# Side-chain changes in a minibinder for a PilZ domain-containing protein

A phenylalanine sits on a loop of the target, a PilZ domain-containing protein from Nitrospirota, with an arginine and a lysine close by.

Target sequence: MGFKRKHSRMDVGRSGQLQRGSLSASCTVLDVSESGMRIESRMFVKTGDSLQLTIDLGRGQALSCTIQPAHVRSPRFGAKITAITVENQERLTQILDERIQRQFSSR

Starting 93-residue minibinder: SLNLDDLSDEEFEEYKKRLIKSYKIIKKFVKKAKKKGRKKITKKELKDFVKDFEKKHGVKLNADELIQIMSGDEAEADDLEWYMDAITDMLSQ

Predicted complex (target, then binder):
């Protein structure tokens, strides 16, 4: 058990895409933490939906995962990750570890 | 398929209103089937109802997302009602 870090929440402001079947919409991932994320989108969702999320990380890289809304206040909702590959989990962890540099960089 | 970003703000509001109206109409169809003892509705029945209603009344109904949640050729009537109620409640806020 190495160091336990407190949960961090990072304002990321990253563009993404949501998809549910043939319905899609762009989104902004407002912030990300180890427990979930807040998202803003025209996509109307309900608690318990299953959505595909792709987050643009820049430079041709993307993070893809399946999310489930947990708290909806349209046009925003909180969501948890319900499926993610090991590769994408590593990308998510890297984003969270870069939280300090994000605060000093404009995007 | 439909990307919601292609809609203007005014078009998006109209899309939401049309969806609510469409689900109100489709819920009546599903409720009538349930009163006749039906537990399941087929995709074909739903599509046929929508097409016939559109022809008779000269309107367009939005049922695309509802049909997509049907994982096979049919779905439980209660699941369809629950989905339509959940979406309608969200859009009416």

That phenylalanine is F44, and its neighbours are R42 and K46. At the start, the binder's first and fourth helices meet this loop, while its N-terminal tail runs along target residues S22 to S26. The structures here are computed rather than measured, so read every effect on binding as a prediction. Each variant is compared with the working design, the best so far, which at first is the starting sequence.

1. Does L7->Q make the binder bind the target better? No, it is predicted to bind worse. In the binder's tail, L7 hydrogen-bonds to target R42 through its backbone, and the variant has no reliably modelled placement. Glutamine has the same backbone, so that contact alone does not explain the loss.

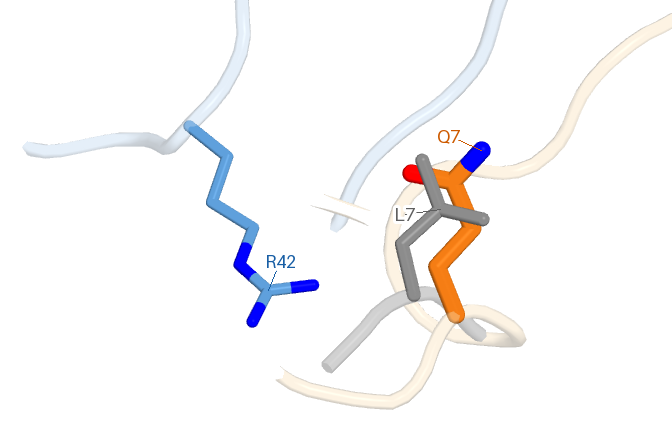
L7->Q beside target R42, with the old side chain gray, the new one orange and the target blue. The close-ups each come from a single predicted structure, whose polar contacts are dashed; the text counts only contacts that most of the models share.

2. Is the N3->T variant an improvement or a regression? A predicted regression. Binder N3 only grazes target Q17, S24 and A25, yet with threonine the binder's position becomes uncertain. These faint contacts offer no clear cause.

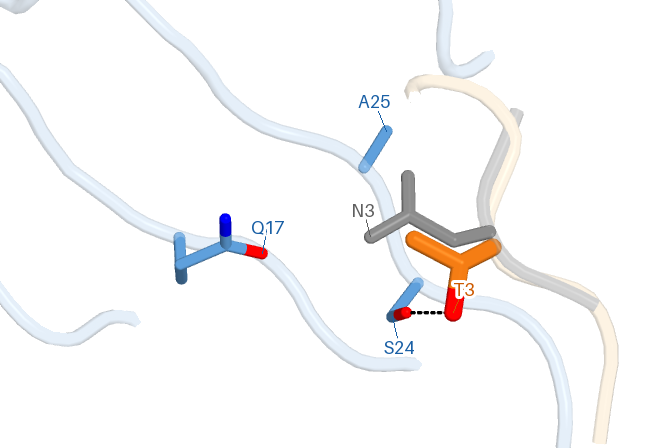
N3->T with target Q17, S24 and A25.

3. Pick the word for binding after F12->M: stronger or weaker? Weaker, as modelled. F12, in the binder's first helix, rests against target R42, and the methionine variant finds no convincing fit. A flat aromatic ring may support the arginine better than a flexible chain does.

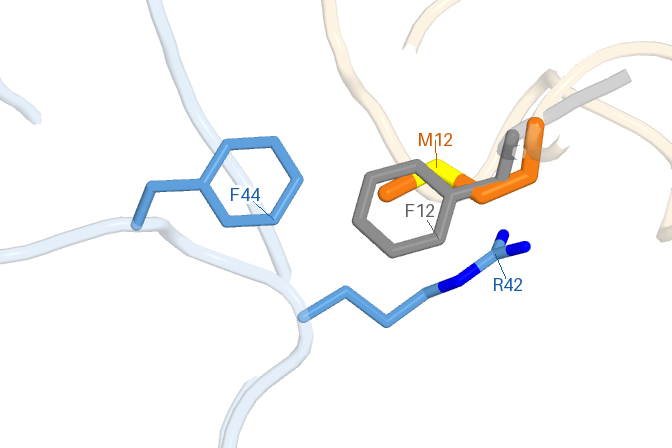
F12->M with target R42 and F44.

4. What is the verdict on N3->W: tighter, looser or the same? Looser, by prediction. A large ring replaces an asparagine that hardly meets the target, and no dependable complex results. Since threonine also loses, asparagine may suit the shape of the binder's tail here.

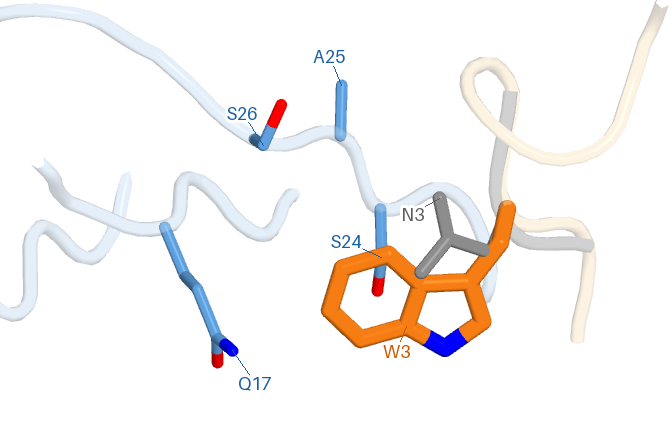
N3->W near target Q17, S24, A25 and S26.

5. Does Q68->V leave binding better or worse? It is expected to be worse. Q68, in the binder's third helix, lies against target S22 and hydrogen-bonds to its backbone and side chain. The variant cannot be placed with confidence. Valine's side chain makes no hydrogen bonds, but the trouble could instead be its branched shape, which suits helices poorly.

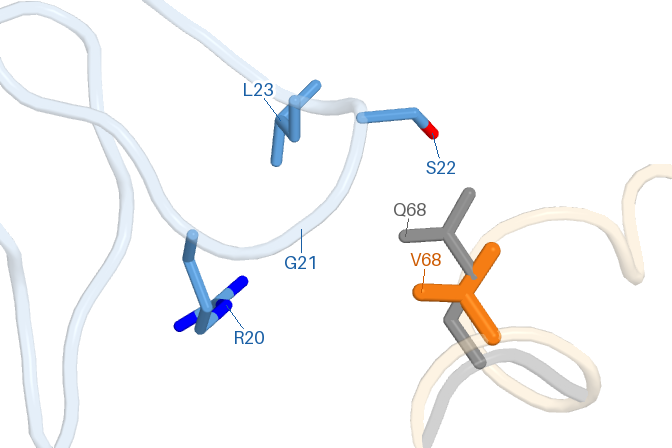
Q68->V laid onto the earlier design's pose, near target R20, G21, S22 and L23.

6. Do D5->T and L91->A together make the binder bind better? Yes, predicted binding goes up. Binder T5 keeps the aspartate's hydrogen bonds to target S26 but leaves target A25, and binder A91 still touches target F44. Elsewhere, binder F12 and K16 replace L4 and Y15 against that ring, L4 reaches target M43, and binder S8 loses its backbone bond to target R42. The smaller residue 91 may let the helices settle around F44, although neither change can be credited alone. Both enter the working design.

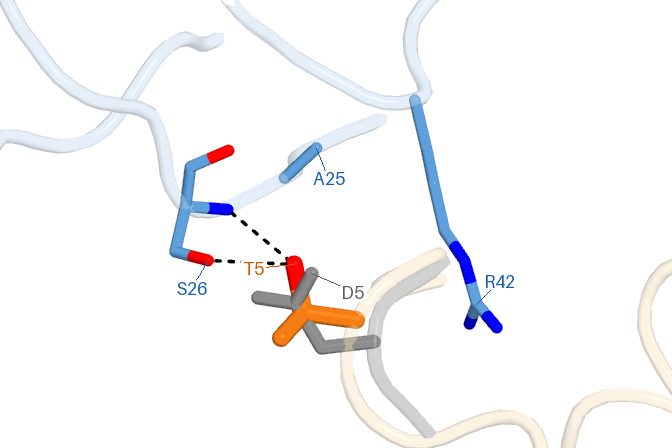
D5->T with target A25, S26 and R42.

7. Is T5->D with E65->G an improvement or a regression? The computed result is a regression. Binder D5 keeps the bonds to target S26 and regains target A25. In the working design, E65 forms a salt bridge with target R20 and leans on target L23, whereas glycine only brushes R20. Those losses, and glycine's flexibility in a helix, are plausible causes, but the changes are not separated.

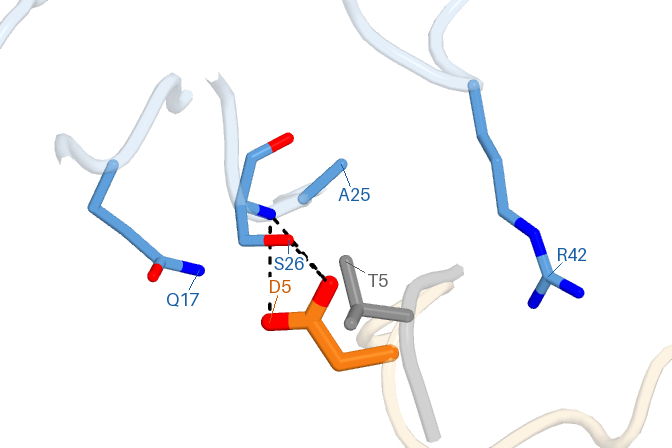
T5->D with target Q17, A25, S26 and R42.

8. Is binding stronger or weaker with W82->D? Stronger, in the prediction. W82, in the binder's fourth helix, presses against target K46, while aspartate scarcely reaches it. Contacts do not explain the gain, though a negative charge near the lysine may help without forming a salt bridge. D82 is carried forward.

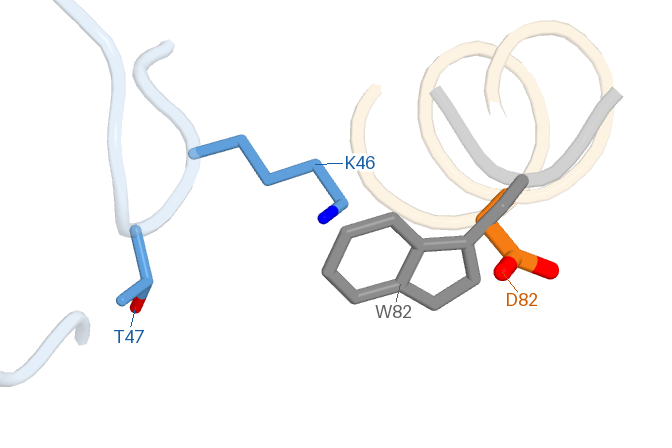
W82->D near target K46 and T47.

9. Does A91->F give tighter, looser or the same binding? Modelled binding is looser. Either side chain touches target F44, but phenylalanine rearranges its surroundings. Binder L4, Y15 and E65 now meet F44, binder F12 and K16 leave it, and L4 loses target M43. This largely reverses the shift in variant 6, suggesting that bulk at position 91 forces a less favorable fit.

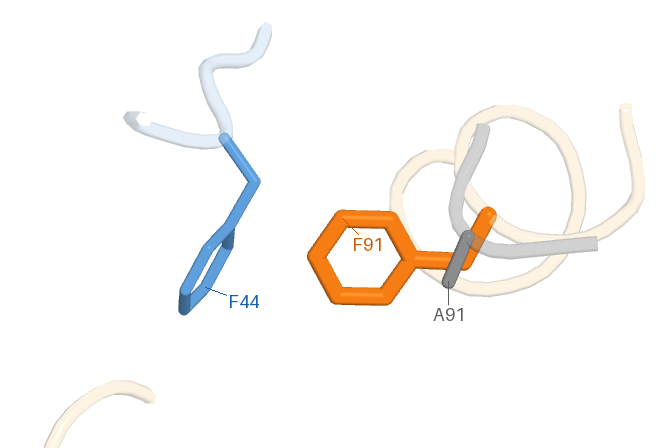
A91->F beside target F44.

10. Is binding better or worse after T5->K? Neither; it is predicted to be about equal. Lysine gives up the threonine's hydrogen bonds to target S26 and only skims target Q17 and S26. Meanwhile, binder N3 gains packing and a hydrogen bond with target S24, and binder L4 meets target A25, which may compensate. The working design keeps T5.

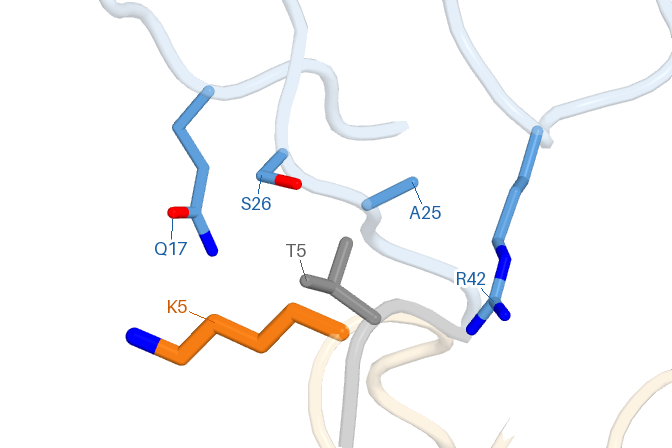
T5->K with target Q17, A25, S26 and R42.

11. Do N3->D and F12->R improve binding? No, it is predicted to be far worse. Binder N3 makes only glancing contact, while F12 now lies against target R42 and F44. The variant has no trustworthy bound arrangement. Arginine removes the ring and puts positive charge beside R42, a likely penalty, but position 3 has also proved sensitive, so either change could contribute.

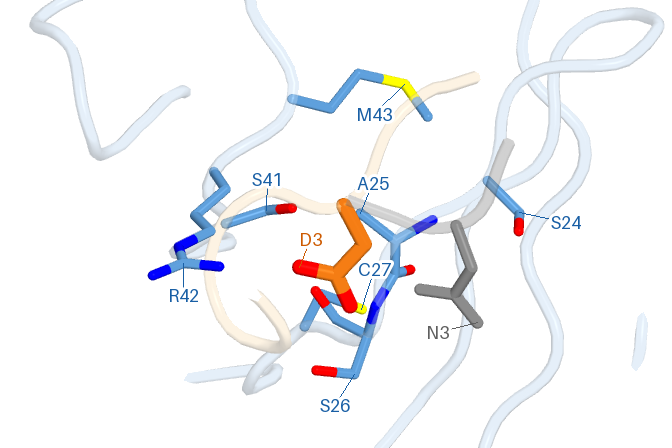
N3->D laid onto the earlier design's pose, near target S24 to C27 and S41 to M43.

12. Is Q68->A an improvement or a regression? Neither; computed binding is on par. In the current working design, Q68 touches target G21 and no longer bonds to target S22, so alanine, which just grazes G21, gives up little. Alanine also suits a helix better than valine does. Q68 stays.

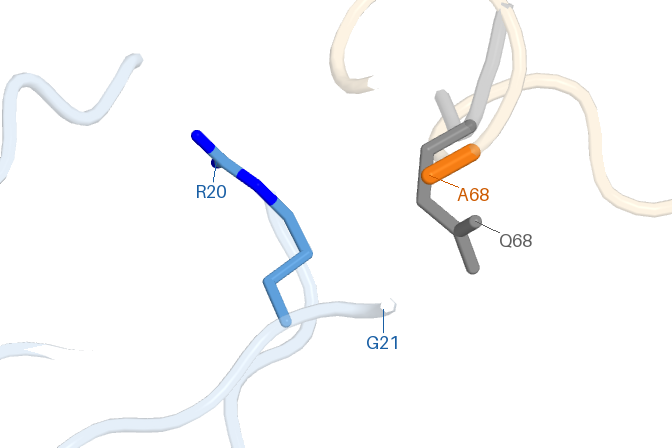
Q68->A near target R20 and G21.

13. Which word fits binding with Q68->E and M90->A: stronger or weaker? Stronger, as predicted. Binder E68 rests on target S22 and restores hydrogen bonds to its backbone and side chain. Binder A90 keeps the methionine's contact with target F44, trading its packing against target V72 and S74 for a backbone hydrogen bond to S74. Binder Q93 also gains packing and a bond to the S74 backbone, and binder Y15 returns to F44. A shorter residue 90 may let the helix end approach, but the credit cannot be divided. Both changes are kept.

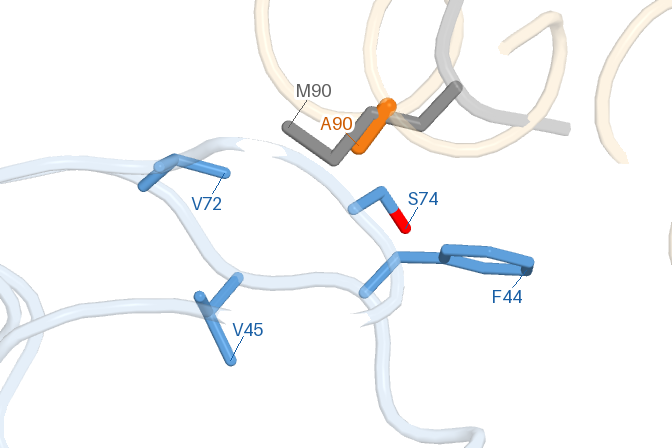
M90->A with target F44, V45, V72 and S74.

14. What is the verdict on L2->I with A86->L: tighter, looser or the same? Much looser, by prediction. Binder I2 retains the backbone pairing with target S22 and S24 and the contact with target L23, and binder L86 still meets target K46. The losses lie elsewhere: binder L4, Y15 and A90 lose their links to target M43, F44 and S74, respectively. Altered branching or added bulk may nudge the whole binder out of position.

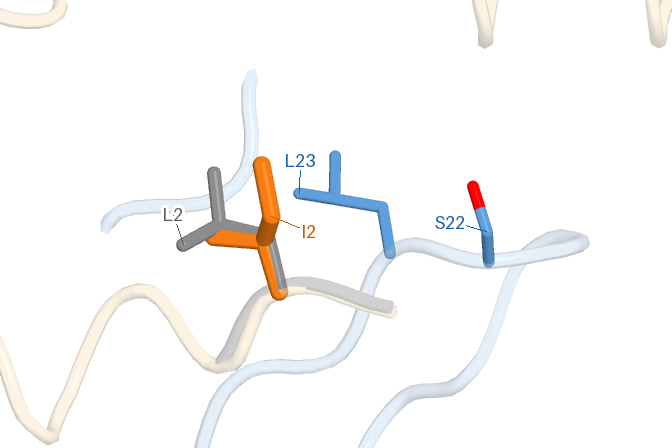
L2->I beside target S22 and L23.

15. Do L4->V and L7->Q leave binding better or worse? Far worse, as modelled. Binder L4 nestles among target L23, A25, R42 and M43, with backbone bonds to target S24 and R42, and binder L7 also bonds to R42. No reliable complex emerges for the variant. Valine may be too short for the hollow, but L7->Q already loses on its own, so valine's share is unknown.

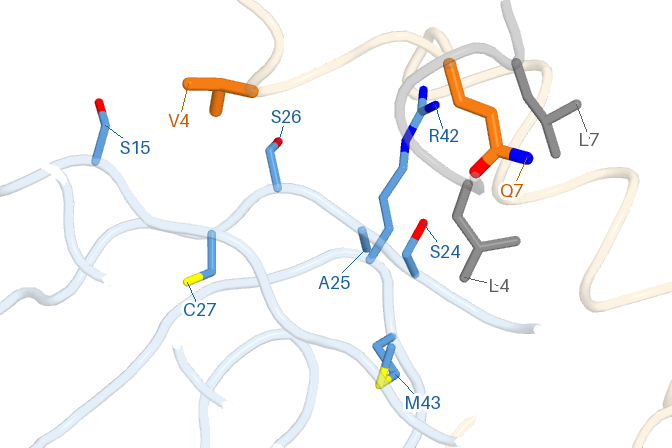
L4->V and L7->Q laid onto the earlier design's pose, near target residues including S24, A25, R42 and M43.

16. Do E68->R and A91->G make the binder bind better? No, expected binding falls sharply. Arginine loses the glutamate's bonds to target S22 and hardly reaches target R20 and G21. Glycine nearly loses touch with target F44, and binder Y15 leaves that ring. Repulsion from R20 and a less stable fourth helix are both plausible causes.

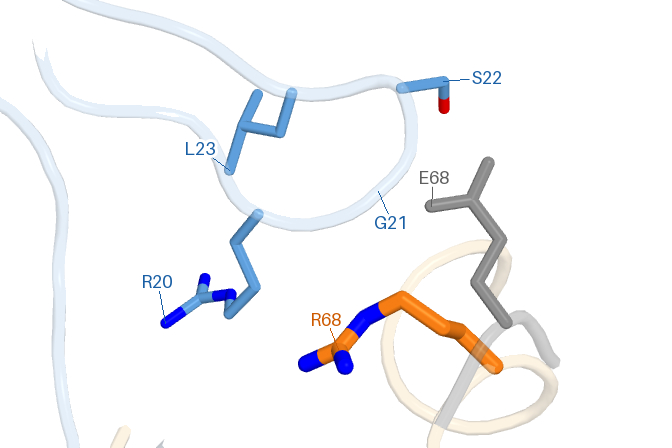
E68->R near target R20, G21, S22 and L23.

The best design is variant 13, which carries D5->T, Q68->E, W82->D, M90->A and L91->A. It is predicted to bind far better than the start, and its interface is modelled with confidence.

Final sequence: SLNLTDLSDEEFEEYKKRLIKSYKIIKKFVKKAKKKGRKKITKKELKDFVKDFEKKHGVKLNADELIEIMSGDEAEADDLEDYMDAITDAASQ

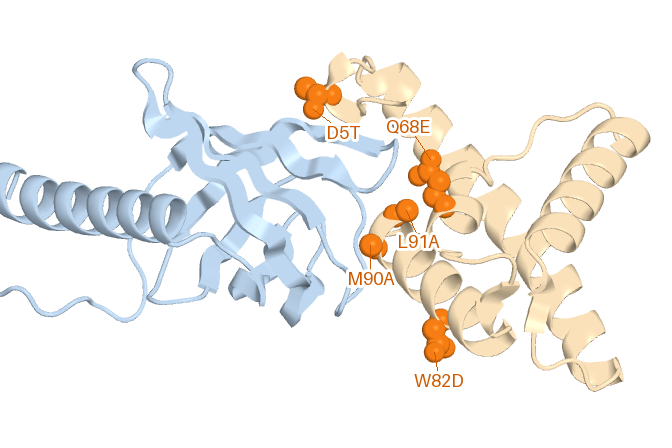
The final complex, with the target pale blue, the binder pale orange and side chains that differ from the start as orange spheres.

The predictions favor a binder tail that pairs its backbone with target S22 and S24, with binder L2 against target L23 and binder L4 between the target's strand and its R42 loop. They prefer keeping binder N3 and L7, despite their sparse contacts, while position 5 accepts threonine or lysine.

Around target F44, they favor an aromatic binder F12, support from binder Y15, K16, L19 and I87, and alanines at positions 90 and 91. Acidic binder residues suit the edges of this basic site: D9 pairs with target R42, E68 bonds to target S22, E65 rests on target L23, and D82 lies near target K46.

The predictions argue against methionine at binder position 12, valine at 68 and a large ring at 91. With less certainty, because these changes come in pairs, they also discourage arginine at 12 or 68, glycine at 65 or 91, isoleucine at 2, valine at 4 and leucine at 86.